User: I have two sequences. The target is the nondiscriminating glutamyl-tRNA synthetase EARS2, mitochondrial-like isoform X1, from Eurosta solidaginis, possibly just one domain of it: MLESPTNTQYLVRRVQAMIKQAYPKEQNLDLDDHHIENVLMWAAKRLTFLQDLTDSKLSFLWVRPNDFKLKYITHVFLEQMQSLIEHLACAQFTKDKLNGKLKKFADKNQLKFATFMKTLRSVLSGLKEGPGVAEMMNILSSEAVLQRLKSCINKQREQADQKQQRNNEI
The binder is an antibody Fv, with a heavy chain (HC) and a light chain (LC): VH: QVQLQQSGPGLVKPSQTLSLTCTVAGGSISDFDGSWSWIRQPAGKGLEWIGRIGFSGSTSYNPSLKSRVTISVDTSKNQFSLRLSSVTAEDTAVYYCAREYFYDSEDWEYMDVWGKGTTVTVSS VL: AIRMTQSPSSLSASVGDRVTITCQASQDIINELNWYQQKPGKAPKLLIYVASNLQTGVPSRFSGSGFGTDFTFTISSLQPEDIATYYCQQDYIYPETFGQGTKLEIK

A model of the two together, with the target as the first chain:
């Protein structure tokens, strides 16, 4: 059953304060009210204390990756990532449905599944370890996942454009 | 525990098609969401990956063999197979089948089960 | 295709010696490298996966390390039963490729 709106808003404000205190130097925290409500619903079945949300393995909930480990990302993965964005745009973002779709996508596109999943983890979280990729996607929901995938592609295009401009200069 | 049982002829004439079968015991091909692979090893030499077939039916083949290789699955017999056409003496080797497994929580993938091998000689 | 180069091609050592085998990839494969042991007449047996993880049932004297292009396999104290040929294998991209092997013998 849903809690009363007053209790939910109280918890949202408390989480915002707690996360700001946990990441005092971060300028771009994900603290939108709707996002925190989704995280709280996810956490209610999994966490004992509200403070557990500050665990470093859950930093992907709050901190948007900005420094991708591009060594996991090949030219082939970048082309396939644009197709992945289109595939995920219509998908249900439940853990079981996402795992099936990711495995089938990798298989059909001749991607080594471990390499593909390590790439997605880096793009979504910037972390080496943490929850499984499908679980992260489930918690973040489709809008946040797609934004992070698009951000990775855009940074790669910017870097390629800068390299091409440098090569064309005298 | 999954085991891989290989079968197929040990002698094949030049220009013919080599056909090998790997039967999965202790598990079901249709319930597995990874890959089934073939690898070969000429006598006294190293290992050469031939190709794989995934659970969706997608295949990936070694480019050095691509035009001659077909890997297929028969779920009703719980088997996957290798066909290598137009064989020559250079195709004489021990042929292995293998299962490639993926651990979701750690993004780990490796060939965890191997068949015992089938020695194939290509000779007139 | 990614070329995998092992060194040395063959090696003789005494029981109790520390043995080191190297594997170099022709391009960055991050940590997607496995090590196999093959005894005469047997299929390869996985020892180490993802550069450094010991497969269940493999003795702790075996270890691996590396990232990128340069990888190392070590037997800390050679035992008589470790006589075999050792192969590295990348599974970063298709086609998967193996090193040429290192034949290990006891002096």
């Amino acid at each position: 059953m849903l809690e009363s709106p007053t209790n939910t808003q109280y918890l949202v404000r408390r989480v915002q304060a707690m996360i700001k205190q946990a990441y005092p130097k971060e300028q771009n925290l994900d603290l939108d009210d709707h996002h925190i409500e989704n995280v709280l619903m996810w956490a209610a079945k999994r966490l004992t204390f509200l403070q557990d949300l500050t665990d470093s393995k859950l930093s992907f909930l709050w901190v948007r990756p900005n420094d991708f480990k591009l060594k996991y990302i090949t030219h082939v993965f970048l082309e396939q990532m644009q197709s992945l964005i289109e595939h995920l745009a219509c998908a249900q973002f439940t853990k079981d449905k996402l795992n099936g779709k990711l495995k089938k996508f990798a298989d059909k596109n001749q991607l080594k599944f471990a390499t593909f999943m390590k790439t997605l983890r880096s793009v979504l979280s910037g972390l080496k370890e943490g929850p499984g990729v499908a679980e992260m996607m489930n918690i973040l929901s489709s809008e946040a996942v797609l934004q992070r995938l698009k951000s990775c592609i855009n940074k790669q295009r910017e870097q390629a454009d800068q390299k091409q401009q440098r090569n064309n200069e005298i | 525990q999954v085991q891989l049982q290989q079968s197929g002829p040990g002698l094949v004439k030049p220009s013919q098609t080599l056909s090998l079968t790997c039967t999965v015991a202790g598990g079901s091909i249709s319930d597995f969401d990874g890959s089934w692979s073939w690898i070969r090893q000429p006598a006294g030499k190293g290992l050469e990956w031939i190709g794989r077939i995934g659970f969706s039916g997608s295949t990936s083949y070694n480019p050095s063999l691509k035009s001659r290789v077909t890997i297929s699955v028969d779920t009703s017999k719980n088997q996957f197979s290798l066909r290598l056409s137009s064989v020559t003496a250079e195709d004489t080797a021990v042929y292995y089948c293998a299962r490639e497994y993926f651990y979701d929580s750690e993004d780990w993938e490796y060939m965890d089960v191997w068949g015992k091998g089938t020695t194939v000689t290509v000779s007139s | 295709a990614i070329r995998m180069t092992q060194s040395p091609s063959s090696l003789s050592a005494s029981v109790g010696d520390r043995v080191t085998i190297t594997c170099q990839a022709s391009q960055d494969i991050i940590n997607e490298l496995n090590w196999y042991q093959q005894k005469p007449g047997k299929a390869p047996k996985l020892l180490i996966y993802v550069a450094s993880n010991l497969q269940t049932g493999v003795p702790s004297r075996f270890s691996g390390s590396g990232f990128g292009t340069d990888f190392t396999f070590t037997i800390s104290s050679l035992q008589p039963e470790d006589i075999a040929t050792y192969y590295c294998q990348q599974d970063y991209i298709y086609p998967e490729t193996f090193g040429q092997g290192t034949k290990l013998e006891i002096k």
Where does the binder sit?

Advisor: On a strongly basic patch. HC covers target Lys103, Lys104, Asp107 and Lys108 on one helix, then reaches Phe113, Ala114, Lys118 and Arg121. LC sits over Lys71, Tyr72, Lys112, Thr115 and Lys118. Residues are numbered sequentially along each chain. The structures and binding effects here are all computed estimates, and only experiments could confirm them.

User: Take a first variant with two swaps, HC Ser58 to Asn and LC Tyr94 to Phe. What do they replace?

Advisor: HC Ser58, in CDR2, hydrogen-bonds to the backbone of target Asp107 and packs against that residue. LC Tyr94, in CDR3, lies on target Gln110 and Lys112. With both swaps, predicted binding is far weaker, and the starting design remains the incumbent. The model can't place either new side chain reliably, so there are no new contacts to read. The pair can't be separated, and the cause stays open.

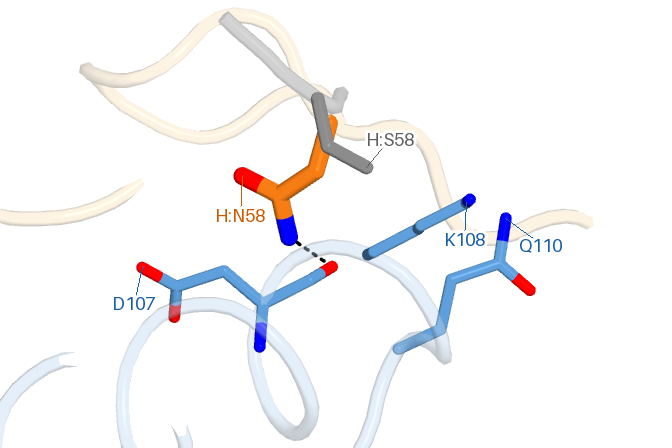
HC Ser58 to Asn near target Asp107, Lys108 and Gln110, with the old side chain in gray, the new one in orange and the target's residues in blue. Each close-up shows one of several predicted models, with close polar atoms joined by dashes; the text counts only contacts that most of the models share.

User: Next, HC Phe55 to Asp, alone. The patch is full of lysines, so what does an acid do there?

Advisor: Phe55, in CDR2, spreads its ring over target Lys103, Lys104 and Asp107. The Asp variant is predicted to bind far worse, so Phe55 stays. Asp55 makes only marginal contact with Lys103 and Asp107. New contacts appear elsewhere, with HC Ser60 hydrogen-bonding to Gln110 and LC Phe67 packing on Lys71, but they don't make up the difference. The likely reason is the loss of a large aromatic surface that a small acid can't replace.

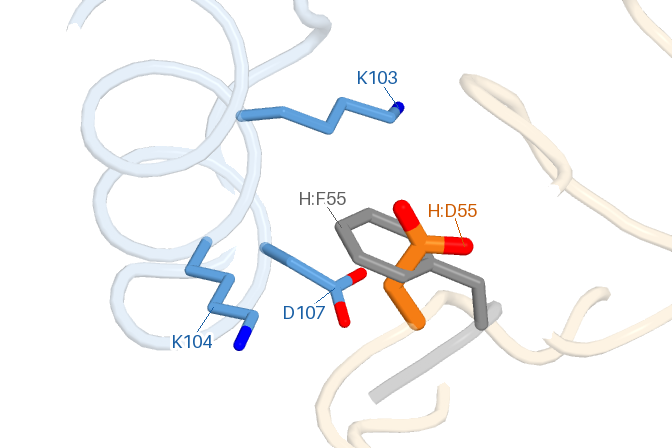
HC Phe55 to Asp beside target Lys103, Lys104 and Asp107.

User: And its neighbor, HC Ser56 to His?

Advisor: Ser56 makes two kinds of hydrogen bond to target Asp107, one from its backbone and one from its side chain, and also packs on Asp107 and Lys108. Put His there and predicted binding is weaker, so the incumbent stands. His56 turns to the Gly100 backbone, with a hydrogen bond, and to Lys104. Both bonds to Asp107 go, as does Ser58's bond to that residue's backbone. The bulkier ring probably disturbs a spot that suits a small polar residue.

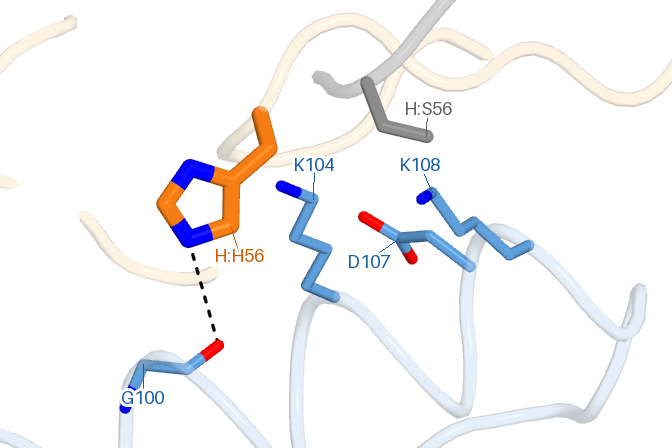
HC Ser56 to His, with target Gly100, Lys104, Asp107 and Lys108.

User: Now the light chain: LC Ile93 to Tyr, in CDR3. Does Ile93 do much?

Advisor: Very little, just a glancing touch on target Lys112. Even so, the Tyr variant is predicted to bind worse, and Ile93 is kept. Tyr93 does pack on target Tyr72, and LC Asp91 gains a salt bridge with Lys112. Those look like improvements, so the contacts don't explain the result.

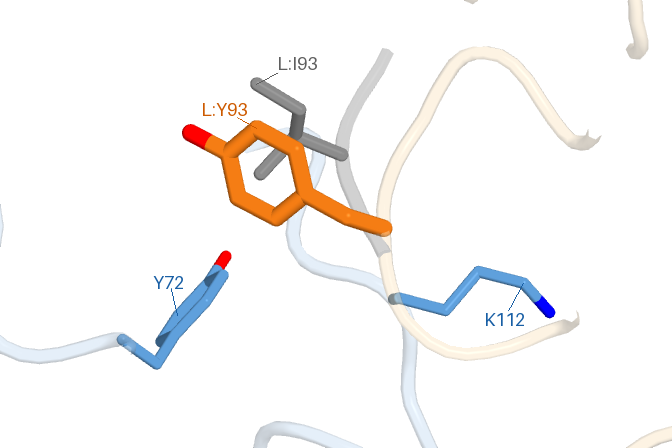
LC Ile93 to Tyr near target Tyr72 and Lys112.

User: Then a double variant in LC: Glu32 to Ile and Tyr94 to Asp.

Advisor: Glu32, in CDR1, forms a salt bridge with target Lys118 and packs on it. Tyr94 covers Gln110 and Lys112. Together the swaps leave predicted binding much weaker, and neither is carried forward. Neither new side chain gets a dependable position. Ile can't pair with a lysine's charge, which may contribute, but the variant doesn't show which swap does the harm.

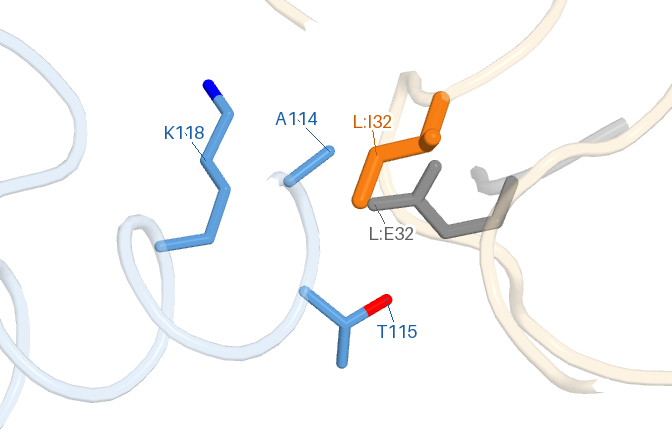
LC Glu32 to Ile, facing target Ala114, Thr115 and Lys118.

User: What about three HC swaps at once: Gly54 to Asn, Ser58 to Ala and Glu109 to Asp?

Advisor: Gly54 just grazes target Asp107. Ser58 bonds to and packs on Asp107. Glu109, in CDR3, has a salt bridge with Lys112 and hydrogen bonds to the backbone of Phe113 and Ala114. The triple variant is predicted to bind far worse than the incumbent, which is unchanged. Asp109 keeps the salt bridge but loses the backbone bonds, and Ala58 keeps only its packing. Phe55 also loses its hold on Lys103 and Asp107. Asp's shorter reach is one plausible factor, though three swaps share the blame.

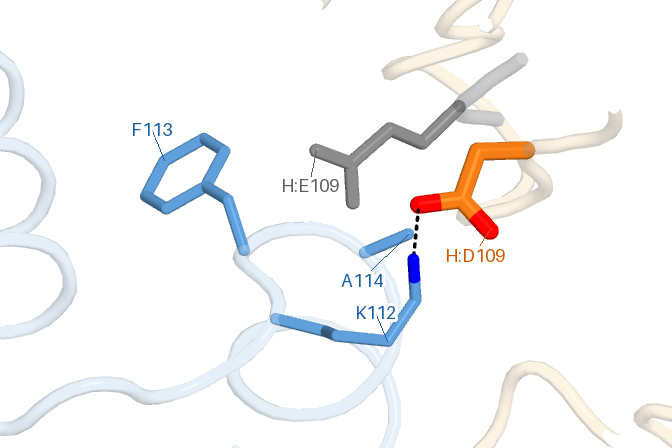
HC Glu109 to Asp, with target Lys112, Phe113 and Ala114.

User: HC Arg52 to Leu, by itself. What is Arg52 doing on such a basic patch?

Advisor: It forms a salt bridge with target Asp107, the acid among the lysines. With Leu there, the predicted loss of binding is large, so Arg52 stays. The model gives no trustworthy position for Leu52. The simplest inference is that Asp107 needs a positive partner, and Leu has no charge to offer.

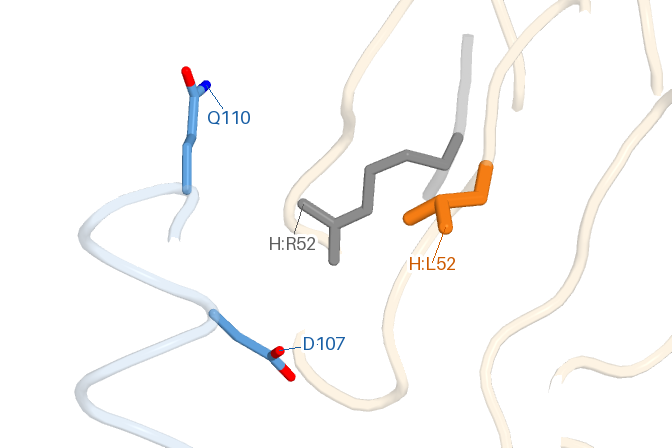
HC Arg52 to Leu near target Asp107 and Gln110.

User: Back to LC, with Asp28 to Tyr and Tyr92 to Pro together.

Advisor: Asp28, in CDR1, packs on target Lys71. Tyr92, in CDR3, packs on Thr115 and hydrogen-bonds to it through its backbone. This variant is predicted to bind worse, and the incumbent holds. Yet Tyr28 still lies on Lys71, and Pro92 keeps the Thr115 contacts and adds Tyr72. The one recorded loss is HC Glu109's salt bridge with Lys112, some way from either swap. That may matter, but the local contacts offer no clear reason.

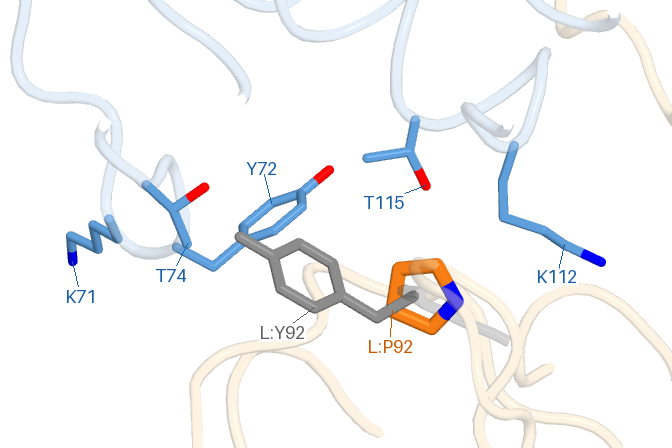
LC Tyr92 to Pro, with target Lys71, Tyr72, Thr74, Lys112 and Thr115.

User: The next pair spans both chains: HC Phe32 to Val and LC Asn31 to Glu.

Advisor: HC Phe32, in CDR1, has no steady contact with the target. LC Asn31, also in CDR1, hydrogen-bonds to target Lys118. Here predicted binding is stronger, so both swaps are carried forward in a new incumbent. Glu31 forms a salt bridge with Lys118 and a hydrogen bond to Tyr72, while Val32 gains a backbone hydrogen bond to Lys103. HC Ser56 gives up its contacts with Asp107. An added negative charge beside lysines is a reasonable explanation, but Val32's share can't be separated.

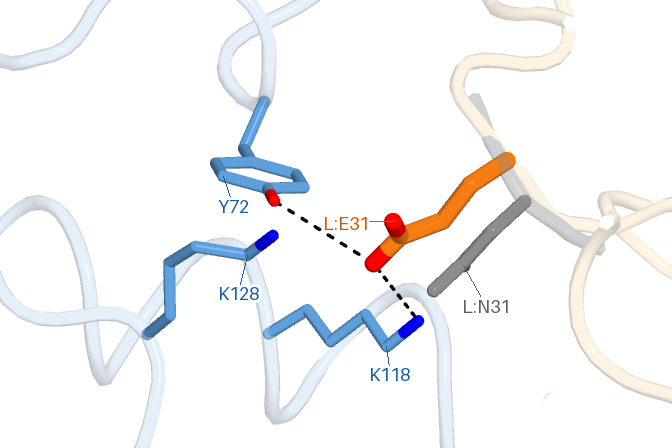
LC Asn31 to Glu beside target Tyr72, Lys118 and Lys128.

User: On that new incumbent, HC Ser58 to Arg with HC Glu106 to Trp?

Advisor: Ser58 now only packs on target Asp107. Glu106, in CDR3, sits near target Glu129, a like charge. Removing that clash might sound useful, but the variant is predicted to bind far worse and is dropped. Arg58 packs on Asp107 and Lys108, and Trp106 hardly meets Lys118 or Glu129. A backbone bond between HC Ser105 and Gly130 disappears, as does LC Glu31's bond to Tyr72. Arg58's positive charge near Lys108 may hurt, though Trp106 is equally a suspect.

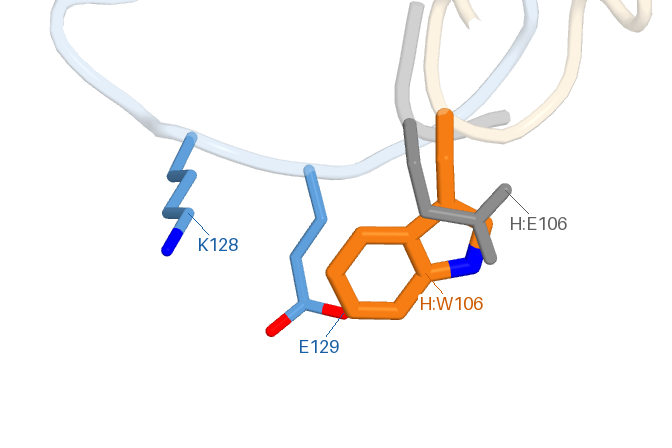
HC Glu106 to Trp near target Lys128 and Glu129.

User: Three more together: HC Asp33 to Glu, HC Thr59 to Asn and LC Glu32 to Arg.

Advisor: HC Asp33, in CDR1, has a salt bridge with target Lys103, HC Thr59 lightly touches Gln110, and LC Glu32 has its salt bridge with Lys118. The outcome is a large predicted drop in binding, with nothing carried forward. None of the three new side chains is placed with confidence. Arg32 would set a positive charge against Lys118, a likely problem, but its effect isn't isolated.

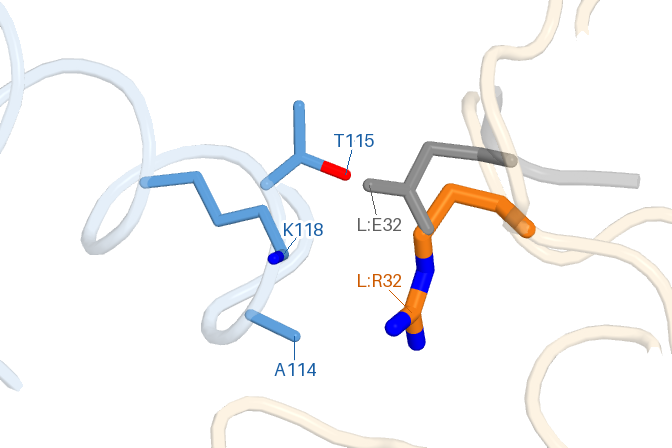
LC Glu32 to Arg, facing target Ala114, Thr115 and Lys118.

User: HC Ser58 to Ile, this time alone. Can a greasy residue work there?

Advisor: Ser58 is still just packing on target Asp107. The Ile variant is predicted to bind better and becomes the incumbent. Ile58 packs on both Asp107 and Lys108, and Phe55 now reaches Gly100. Some contacts go, including HC Glu109's packing on Lys112 and LC Asp91's backbone bond to that lysine. The gain probably comes from a larger nonpolar surface, without an added charge near Lys108.

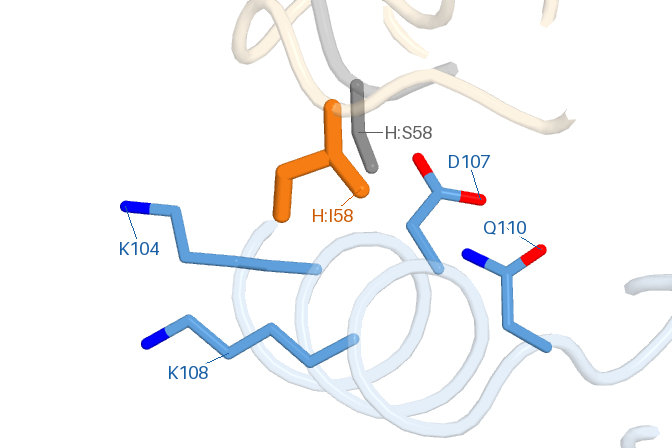
HC Ser58 to Ile, with target Lys104, Asp107, Lys108 and Gln110.

User: With Ile58 in place, consider HC Asp33 to Phe, Phe102 to Tyr and Ser105 to Glu.

Advisor: Asp33 now makes only slight contact with target Asn99 and Lys103. Phe102, in CDR3, packs on Phe113, Ala114 and Met117. Ser105, also in CDR3, makes backbone hydrogen bonds to Arg121 and Gly130. The triple variant improves predicted binding, and all three swaps join the incumbent. Phe33 packs on Asn99 and Phe113, Tyr102 keeps its predecessor's neighbors, and Glu105 keeps both backbone bonds while adding Pro131. Phe33's extra aromatic contact is the most visible change, but the credit belongs to the trio.

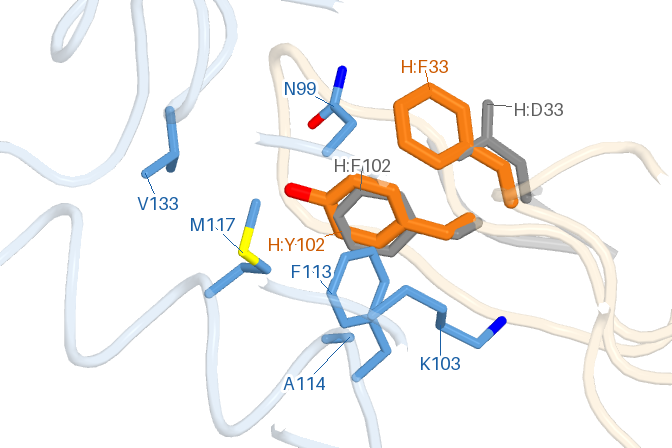
HC Asp33 to Phe and Phe102 to Tyr among target Asn99, Lys103, Phe113, Ala114, Met117 and Val133.

User: And HC Glu106 to Thr with LC Tyr92 to Leu?

Advisor: Glu106 only brushes target Lys118, Arg121, Lys128 and Glu129, while Tyr92 packs on Thr115 and bonds to it through its backbone. Predicted binding is essentially unchanged, so the incumbent keeps its original residues. Leu92 preserves both Thr115 contacts, which may be why it is tolerated. LC Glu31 loses its salt bridges with Lys118 and Lys128, yet the prediction hardly moves, a caution against reading too much into any single contact.

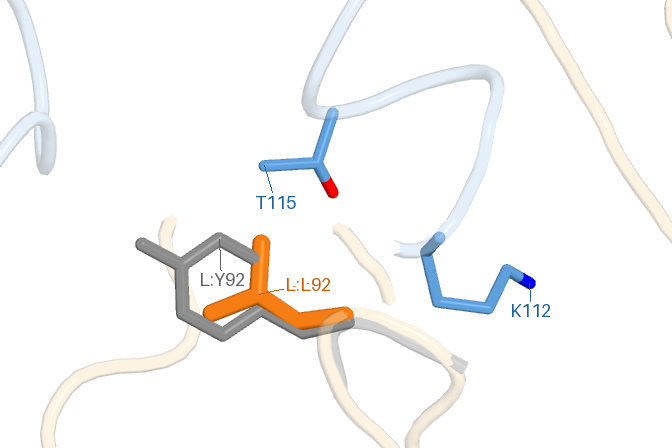
LC Tyr92 to Leu near target Lys112 and Thr115.

User: So which design finishes as the best?

Advisor: The last incumbent, carrying HC Val32, Phe33, Ile58, Tyr102 and Glu105 plus LC Glu31. It is predicted to bind far better than the starting design, and the model is confident of its interface: VH: QVQLQQSGPGLVKPSQTLSLTCTVAGGSISDVFGSWSWIRQPAGKGLEWIGRIGFSGITSYNPSLKSRVTISVDTSKNQFSLRLSSVTAEDTAVYYCAREYYYDEEDWEYMDVWGKGTTVTVSS VL: AIRMTQSPSSLSASVGDRVTITCQASQDIIEELNWYQQKPGKAPKLLIYVASNLQTGVPSRFSGSGFGTDFTFTISSLQPEDIATYYCQQDYIYPETFGQGTKLEIK

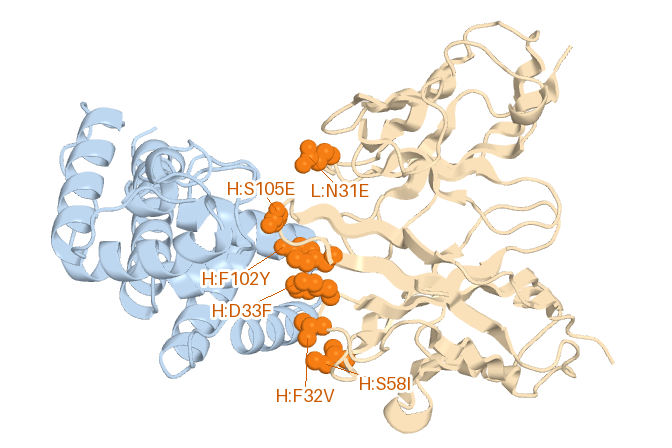
The whole final complex, with the target in pale blue, the binder in pale orange and the side chains that differ from the start as orange spheres.

User: What does this target want from a binder, then?

Advisor: The predictions favor acids facing its lysines, with nonpolar and aromatic surface between them. In LC CDR1, Glu31 and Glu32 face Lys118. Both variants that replace Glu32 do badly, though always alongside other swaps. In HC CDR3, Glu100 and Glu109 pair with Lys112, and Asp107 pairs with Arg121.

HC CDR2 has the clearest lessons, because several swaps there are tested alone. Position 52 favors Arg, to meet target Asp107. Position 55 favors Phe over Asp, and position 56 favors Ser over His. Position 58 favors Ile over Ser, while Asn, Ala and Arg appear there only in poorly predicted combinations.

Aromatic residues at HC 33 and 102 suit the area around Asn99 and Phe113, though their benefit is shown only jointly with Glu105. In LC CDR3, Ile93 is preferred to Tyr, Tyr94 is best left alone on present evidence, and position 92 seems to accept Leu.

What to avoid is trading Phe55 for a small acid or removing Arg52's charge. Placing new positive charge near the lysines also looks risky, though that is tested only in combinations.